Client: The target residue that stands out is an alanine on its last helix, surrounded by the nanobody's framework and CDR3. The target is the bacterial antitoxin VapB45: MLGFDRITFDPRIMGGQACIRGMRIPVSLIVNLVAHGKTVEQILEEYPDLEPEDIRQALEYAARVRTLPVQ
The starting nanobody is: QVQLVESGGGLVQAGGSLRLSCAASGRISSIDIMGWFRQAPGKERDIVAAINSDGTFKYYADSVKGRFTISRDNAKNTVYLQMNSLKPEDTAVYYCNAIYRPRGSNNNEPSWGQGTQVTVSS

Predicted complex (target, then binder):
């Protein structure tokens, strides 16, 4: 069950939303990029601090947990 | 809420093929992402493949790349998983998943189907 070592919750970061490895990159942003047709490669180019595993975990997390909209 | 109904599972010999279908219905503003997960006995449920609404995004787990193809028919709100060159290691319950926005909501919500068994014999 615990495969989400890339997903963090810090009240000081985006109000405690699920974010990637303590960065100000919420899971909901990744879901939105995917929904709007960005490929994995395009996401990594736009957000170079992300890794492919971050995208996999974001999708796995969003498949299990309701996420807030991107601002 | 969205309801997801899987079909197409069954028993097949190694090297064979199956095609899974998952039909979505319900009060839905949009279905942003649909996908397939699988759970083998004693293992966690893991992502197999995902597709966005227009098919411009597709994701495959490394273990299935080149053998499985995800596709979508938006007129039917149905996602498919074509599984070729099946191996005994592919034996699992396959679950459809949707990440959707309910009517009147800004939030993405997940939904799961009840699963369809795929068994690959040697």
């Amino acid at each position: 069950m615990l495969g989400f070592d890339r997903i963090t919750f810090d009240p000081r970061i985006m109000g405690g939303q699920a974010c990637i490895r303590g960065m100000r990159i919420p899971v909901s942003l990744i879901v939105n990029l995917v929904a709007h047709g960005k490929t994995v490669e395009q996401i990594l180019e736009e957000y170079p601090d992300l890794e492919p595993e971050d995208i996999r975990q974001a999708l796995e997390y969003a498949a299990r947990v309701r996420t807030l909209p991107v601002q | 809420q969205v309801q997801l109904v899987e079909s197409g599972g069954g028993l097949v010999q190694a090297g064979g093929s199956l095609r899974l279908s998952c039909a979505a219905s319900g009060r839905i503003s949009s279905i942003d992402i649909m996908g397939w997960f699988r759970q083998a006995p004693g293992k966690e449920r893991d992502i197999v493949a995902a597709i966005n609404s227009d098919g411009t995004f597709k994701y495959y787990a490394d273990s299935v790349k080149g053998r499985f193809t995800i596709s979508r028919d938006n007129a039917k709100n149905t996602v498919y998983l074509q599984m070729n060159s099946l191996k005994p290691e592919d034996t699992a319950v396959y679950y459809c998943n949707a990440i959707y926005r309910p009517r009147g909501s800004n939030n993405n919500e997940p939904s799961w189907g009840q699963g369809t068994q795929v068994t690959v014999s040697s």

Consultant: That alanine is A63, with nanobody residues F37, N97, I99, P110 and W112 against it. Numbering runs sequentially along each chain, without an antibody scheme. Every structure and binding change here is computed rather than measured.

Client: The first trial edits the binder's CDR2. Suppose I say N52I/F57L would impair recognition of the target. True?

Consultant: True, it is predicted to be severely impaired. In the baseline, N52 hydrogen-bonds to the backbone of target V34 and A35, while F57 lies against target V34, T39, V40 and L59. Isoleucine cannot make those bonds and leucine covers less surface. Either could matter, but the variant has no reliable pose to inspect.

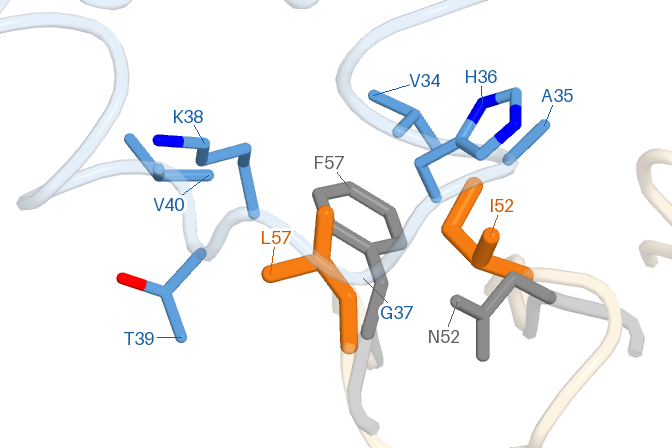
N52I/F57L laid onto the baseline pose near target V34, A35 and V40, with old side chains gray, new ones orange and target residues blue. Dashes in these pictures mark polar contacts in a single prediction; the discussion ignores those that don't recur across predictions.

Client: With I99Y in CDR3, is binding tightened or loosened?

Consultant: Greatly loosened, by the look of the prediction. I99 rests on target A62 and A63, and with tyrosine no trustworthy pose emerges. I infer that this close approach to the helix leaves little room for a ring.

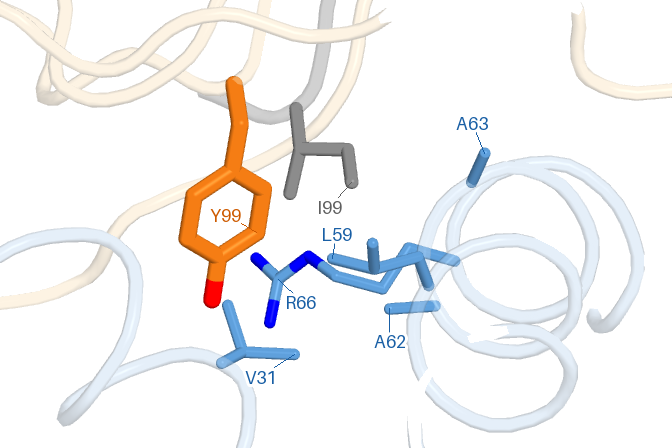
I99Y near target A62 and A63.

Client: Does binding survive S53V, in CDR2, intact?

Consultant: Yes, it is modelled as intact. Serine and valine both merely graze target A35, so the extra hydrophobic surface probably has little to cover. The baseline keeps S53.

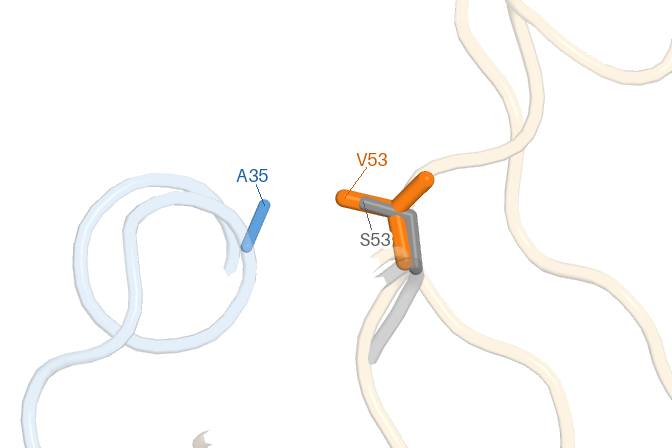
S53V beside target A35.

Client: Does P110L, late in CDR3, make this a better binder?

Consultant: No, a far worse one is predicted. P110 sits against target A63, R64 and V65, whereas the leucine variant cannot be placed with confidence. The longer side chain may crowd the end of the helix.

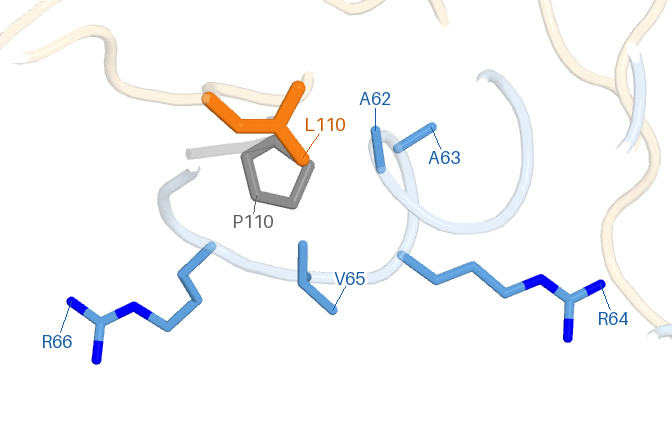
P110L near target A63, R64 and V65.

Client: Is N107Y, also in CDR3, a gain, a loss or neutral?

Consultant: A predicted gain. Both side chains lean on target R66, but an aromatic ring offers arginine a broader face, which may explain it. The gain comes even though binder N106 leaves target P69 and binder E109 stops packing against R66. N107Y joins the baseline.

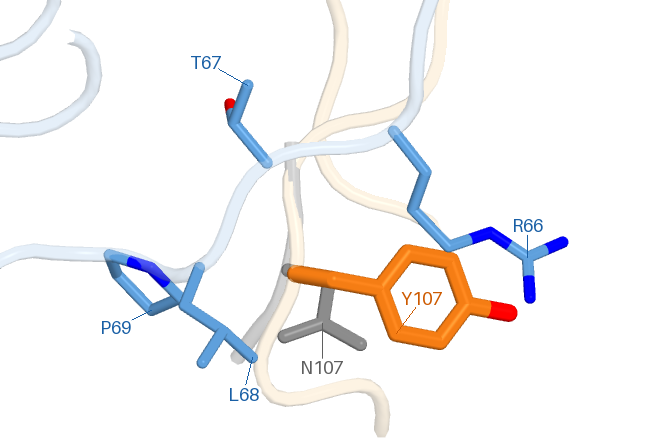
N107Y beside target R66 to P69.

Client: Does I33M/N108Q, in CDR1 and CDR3, hurt binding?

Consultant: Yes, it is expected to hurt. M33 touches target V34 as isoleucine does. Q108 keeps the backbone bond to target T67, reaches V31 and adds hydrogen bonds to N32 and T67. However, binder N52 loses its bond to target A35, and binder W112 lets go of A63. The new contacts may come at the expense of the overall fit, though neither edit can be blamed alone.

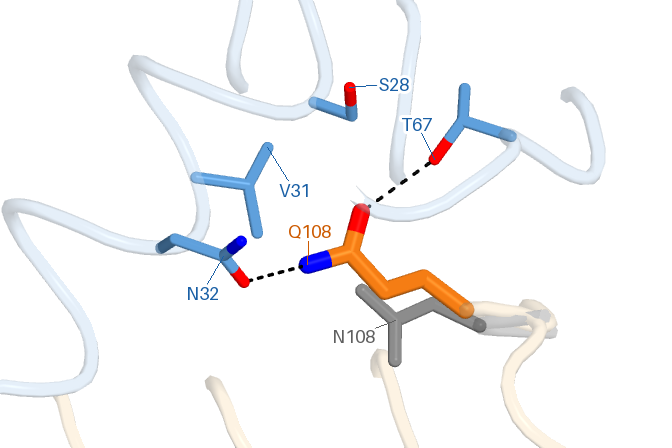
N108Q near target V31, N32 and T67.

Client: Suppose I say the CDR3 pair N108F/P110A would impair recognition. True?

Consultant: Not true; it is predicted to improve. Where N108 has only its backbone bond to target T67, F108 nestles among target V31, N32, L68 and V70 and pairs backbones with L68. A110 retains just the A63 contact. Binder N106 gains a backbone bond to target V70, and Y107 shifts from R66 to T67. The ring plausibly fills a greasy space between the target's helix and tail, with alanine perhaps letting the loop adjust. The credit is shared, and both enter the baseline.

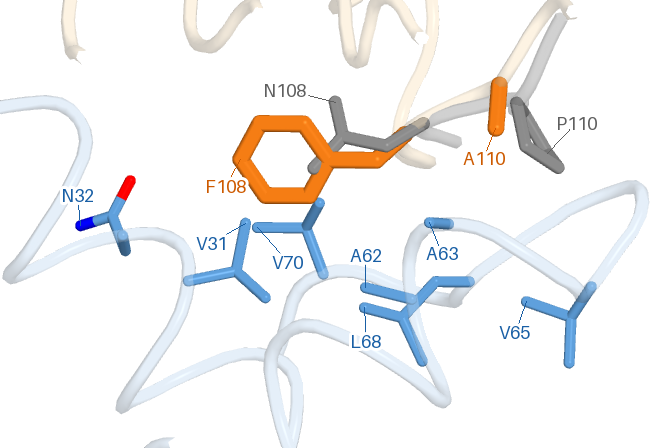
N108F/P110A among target V31, N32, A63, L68 and V70.

Client: With I33Y/F57W, in CDR1 and CDR2, is binding tightened or loosened?

Consultant: Sharply loosened, as modelled, with no dependable pose. In the baseline both I33 and F57 touch target V34. Enlarging both may overfill that area, but their effects cannot be separated.

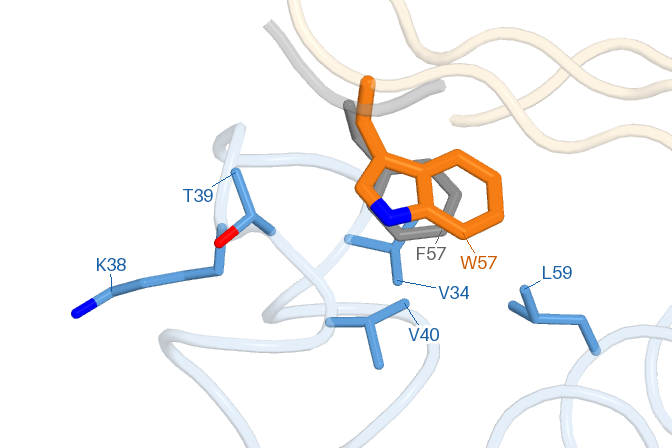
F57W near target V34, T39, V40 and L59.

Client: Does binding survive R101L/N106S, both in CDR3?

Consultant: Yes, it is predicted to hold steady. Position 101 only brushes target V70 either way. S106 keeps the bond to V70, which runs between backbones and so need not depend on the side chain. Elsewhere, small gains and losses seem to cancel: binder I33 reaches target V31, for instance, while binder N97 loses its bond to A63. The baseline stands.

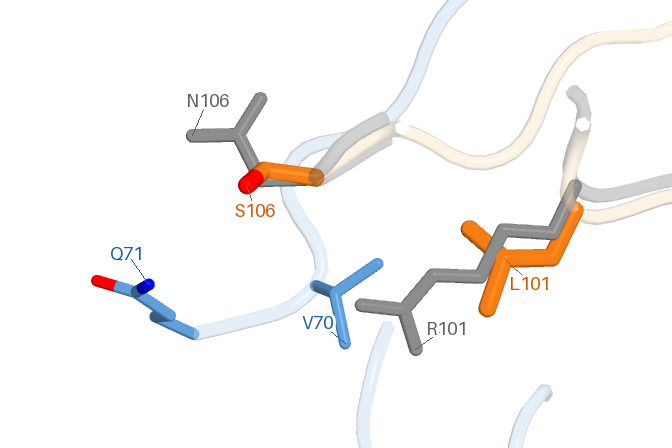
R101L/N106S beside target V70 and Q71.

Client: Does N52H/F57E, in CDR2, make a better binder?

Consultant: No, a much worse one by the prediction, and its pose is uncertain. Glutamate would put a charge where F57 covers target V34, V40 and L59, and histidine may not reproduce N52's bonds to the target backbone. Both explanations are inferences.

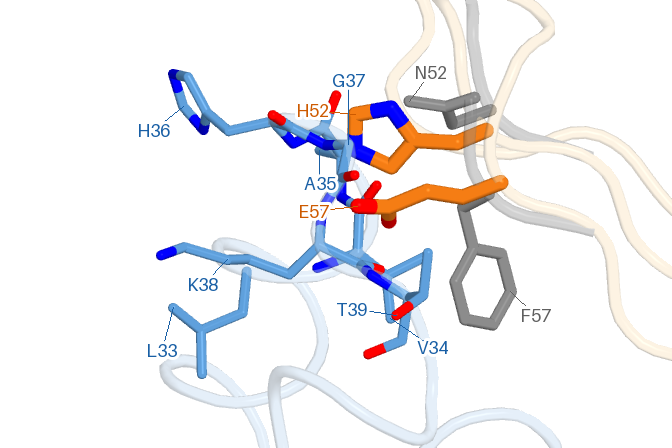
N52H/F57E laid onto the baseline pose near target V34, A35 and T39.

Client: How would you label N52G/F57Y: gain, loss or neutral?

Consultant: A predicted loss. Glycine gives up the bonds to target V34 and A35 and hardly reaches V34. Y57 still covers target V34, V40 and L59, exchanging T39 for I55. Binder S53 picks up a bond to A35, but framework residues I47 and W112 lose theirs to target E60 and A63. Keeping a similar ring apparently does not suffice, though either edit could be responsible.

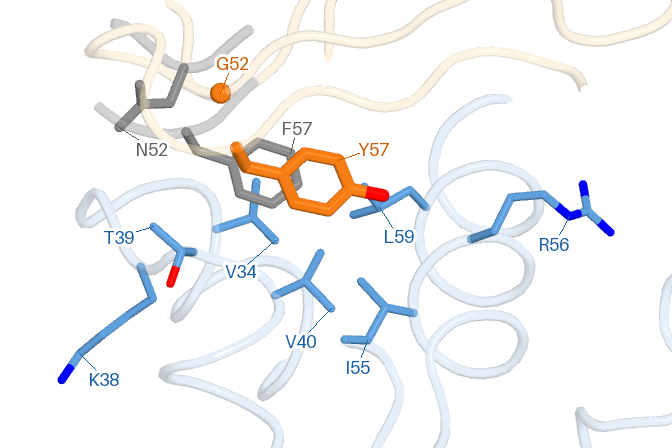
N52G/F57Y near target V34, V40, I55 and L59.

Client: Does F57R/I99Y, in CDR2 and CDR3, hurt binding?

Consultant: Yes, badly, in the prediction. No credible pose shows what replaces F57's contacts around target V40 or I99's with A62 and A63. Arginine seems ill suited to a hydrophobic patch, but I99Y is already very damaging alone, so this trial says little about F57R.

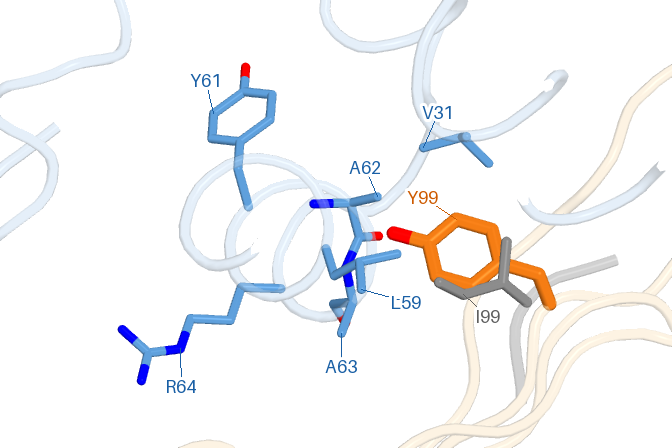
I99Y laid onto the baseline pose near target A62 and A63.

Client: Suppose I say R103P, in CDR3, would impair recognition. True?

Consultant: Not true; predicted recognition stays steady. Neither residue makes lasting contact with the target, and the loop seems to accept proline here. The baseline keeps R103.

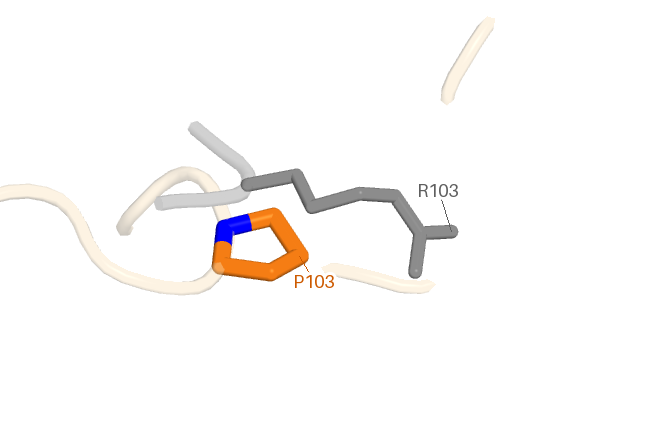
R103P, with no target residue close enough to be drawn.

Client: With D32K/E109F, in CDR1 and CDR3, is binding tightened or loosened?

Consultant: Tightened, judging by the prediction. D32 rests on target A35, which lysine only skims. E109's salt bridge to target R66 gives way to F109 lying against T67. Binder I33, F57 and Y107 also gain contact with target V31, K38 and L68, respectively. Covering more of the tail may be worth more than the salt bridge, though the change in charge at 32 could also contribute. Both edits join the baseline.

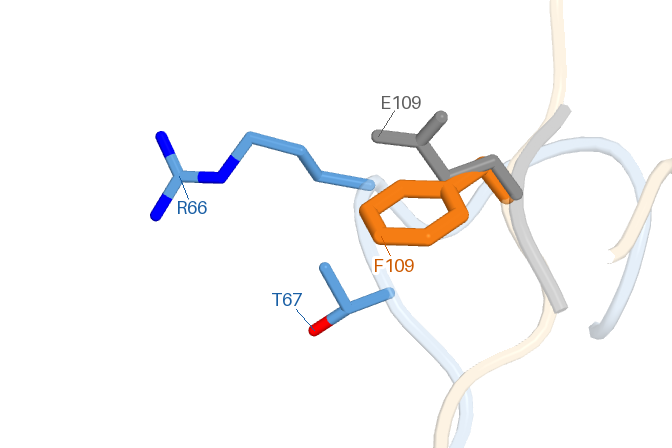
E109F beside target R66 and T67.

Client: Does binding survive Y59K/S105I, in CDR2 and CDR3?

Consultant: No, it is expected to weaken greatly. Binder Y59 lies along target R56, whereas lysine scarcely reaches R56 or V40 and brings a like charge toward the arginine. Binder I47 also loses target L59, and F57 loses G37 and K38. Position 105 has no stable target contact either way, so I suspect Y59K, although it is not isolated.

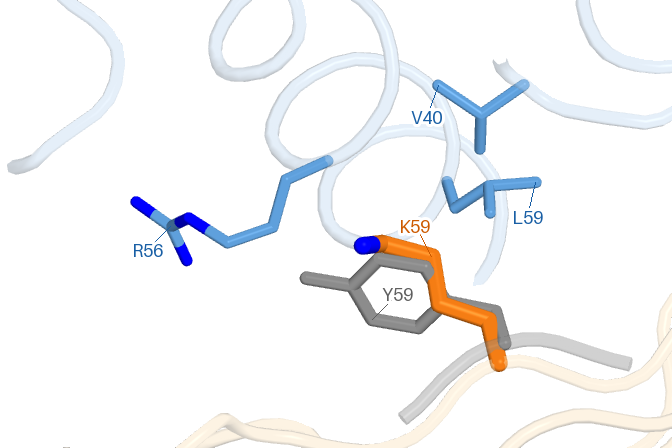
Y59K near target V40, R56 and L59.

Client: Does N97Y/Y107V, both in CDR3, make a better binder?

Consultant: No, a far worse one as computed. Y97 still touches target A63 but lacks asparagine's bond to its backbone. V107 reaches only target T67, where tyrosine spans T67, L68 and P69. Binder A110 gains a backbone bond to R66, yet F37 loses target E60 and A63. Crowding at the helix and thinner coverage of the tail could both contribute.

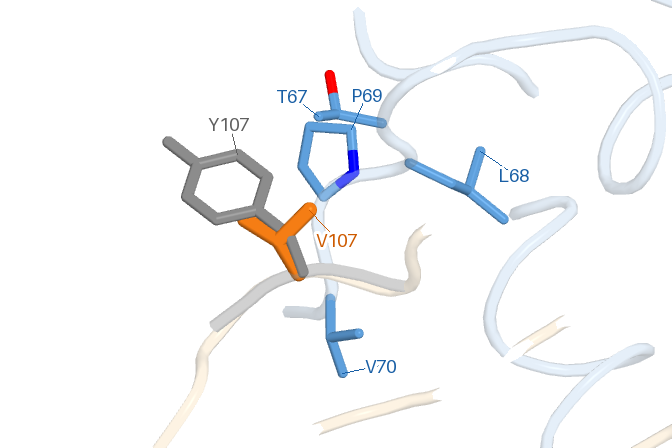
Y107V beside target T67, L68 and P69.

Client: Which design comes out best overall?

Consultant: The one carrying D32K/N107Y/N108F/E109F/P110A. It is predicted to bind far better than the start, and its modelled interface is confident: QVQLVESGGGLVQAGGSLRLSCAASGRISSIKIMGWFRQAPGKERDIVAAINSDGTFKYYADSVKGRFTISRDNAKNTVYLQMNSLKPEDTAVYYCNAIYRPRGSNYFFASWGQGTQVTVSS

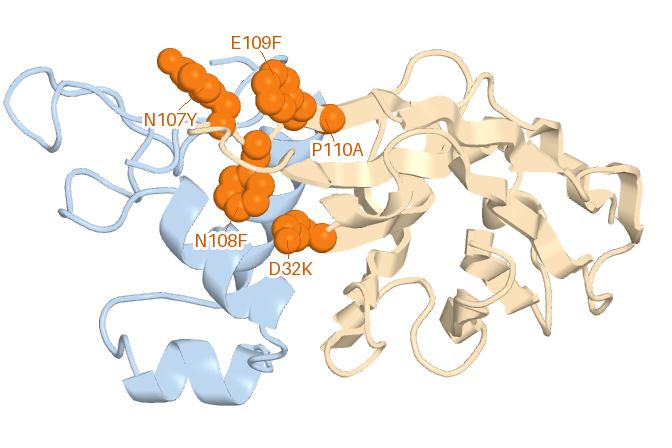
The final complex, with the target pale blue, the binder pale orange and side chains that differ from the start as orange spheres.

Client: So what does this target want from a binder?

Consultant: Around target A63, the predictions favor a close fit: binder N97 and W112 bonding to the backbone, F37 alongside, an aliphatic I99 and a small residue at 110. Framework I47 extends that surface over target R56, L59 and E60. Tyrosine at 99 and leucine at 110 each fare very badly alone.

In CDR2, they favor keeping N52 for the backbone of target V34 and A35, F57 for the hydrophobic patch around V40, and Y59 against R56. That evidence comes from paired edits, so each position's share is uncertain.

Along the target's tail, T67 to V70, they favor aromatics at binder 107, 108 and 109, supported by backbone pairing, with only N107Y showing a gain on its own. Binder positions 53, 101, 103 and 106 tolerate the substitutions tried. On these predictions, the things to avoid are added bulk against the helices, charge on the hydrophobic patch and loss of the hydrogen bonds to the target's backbone.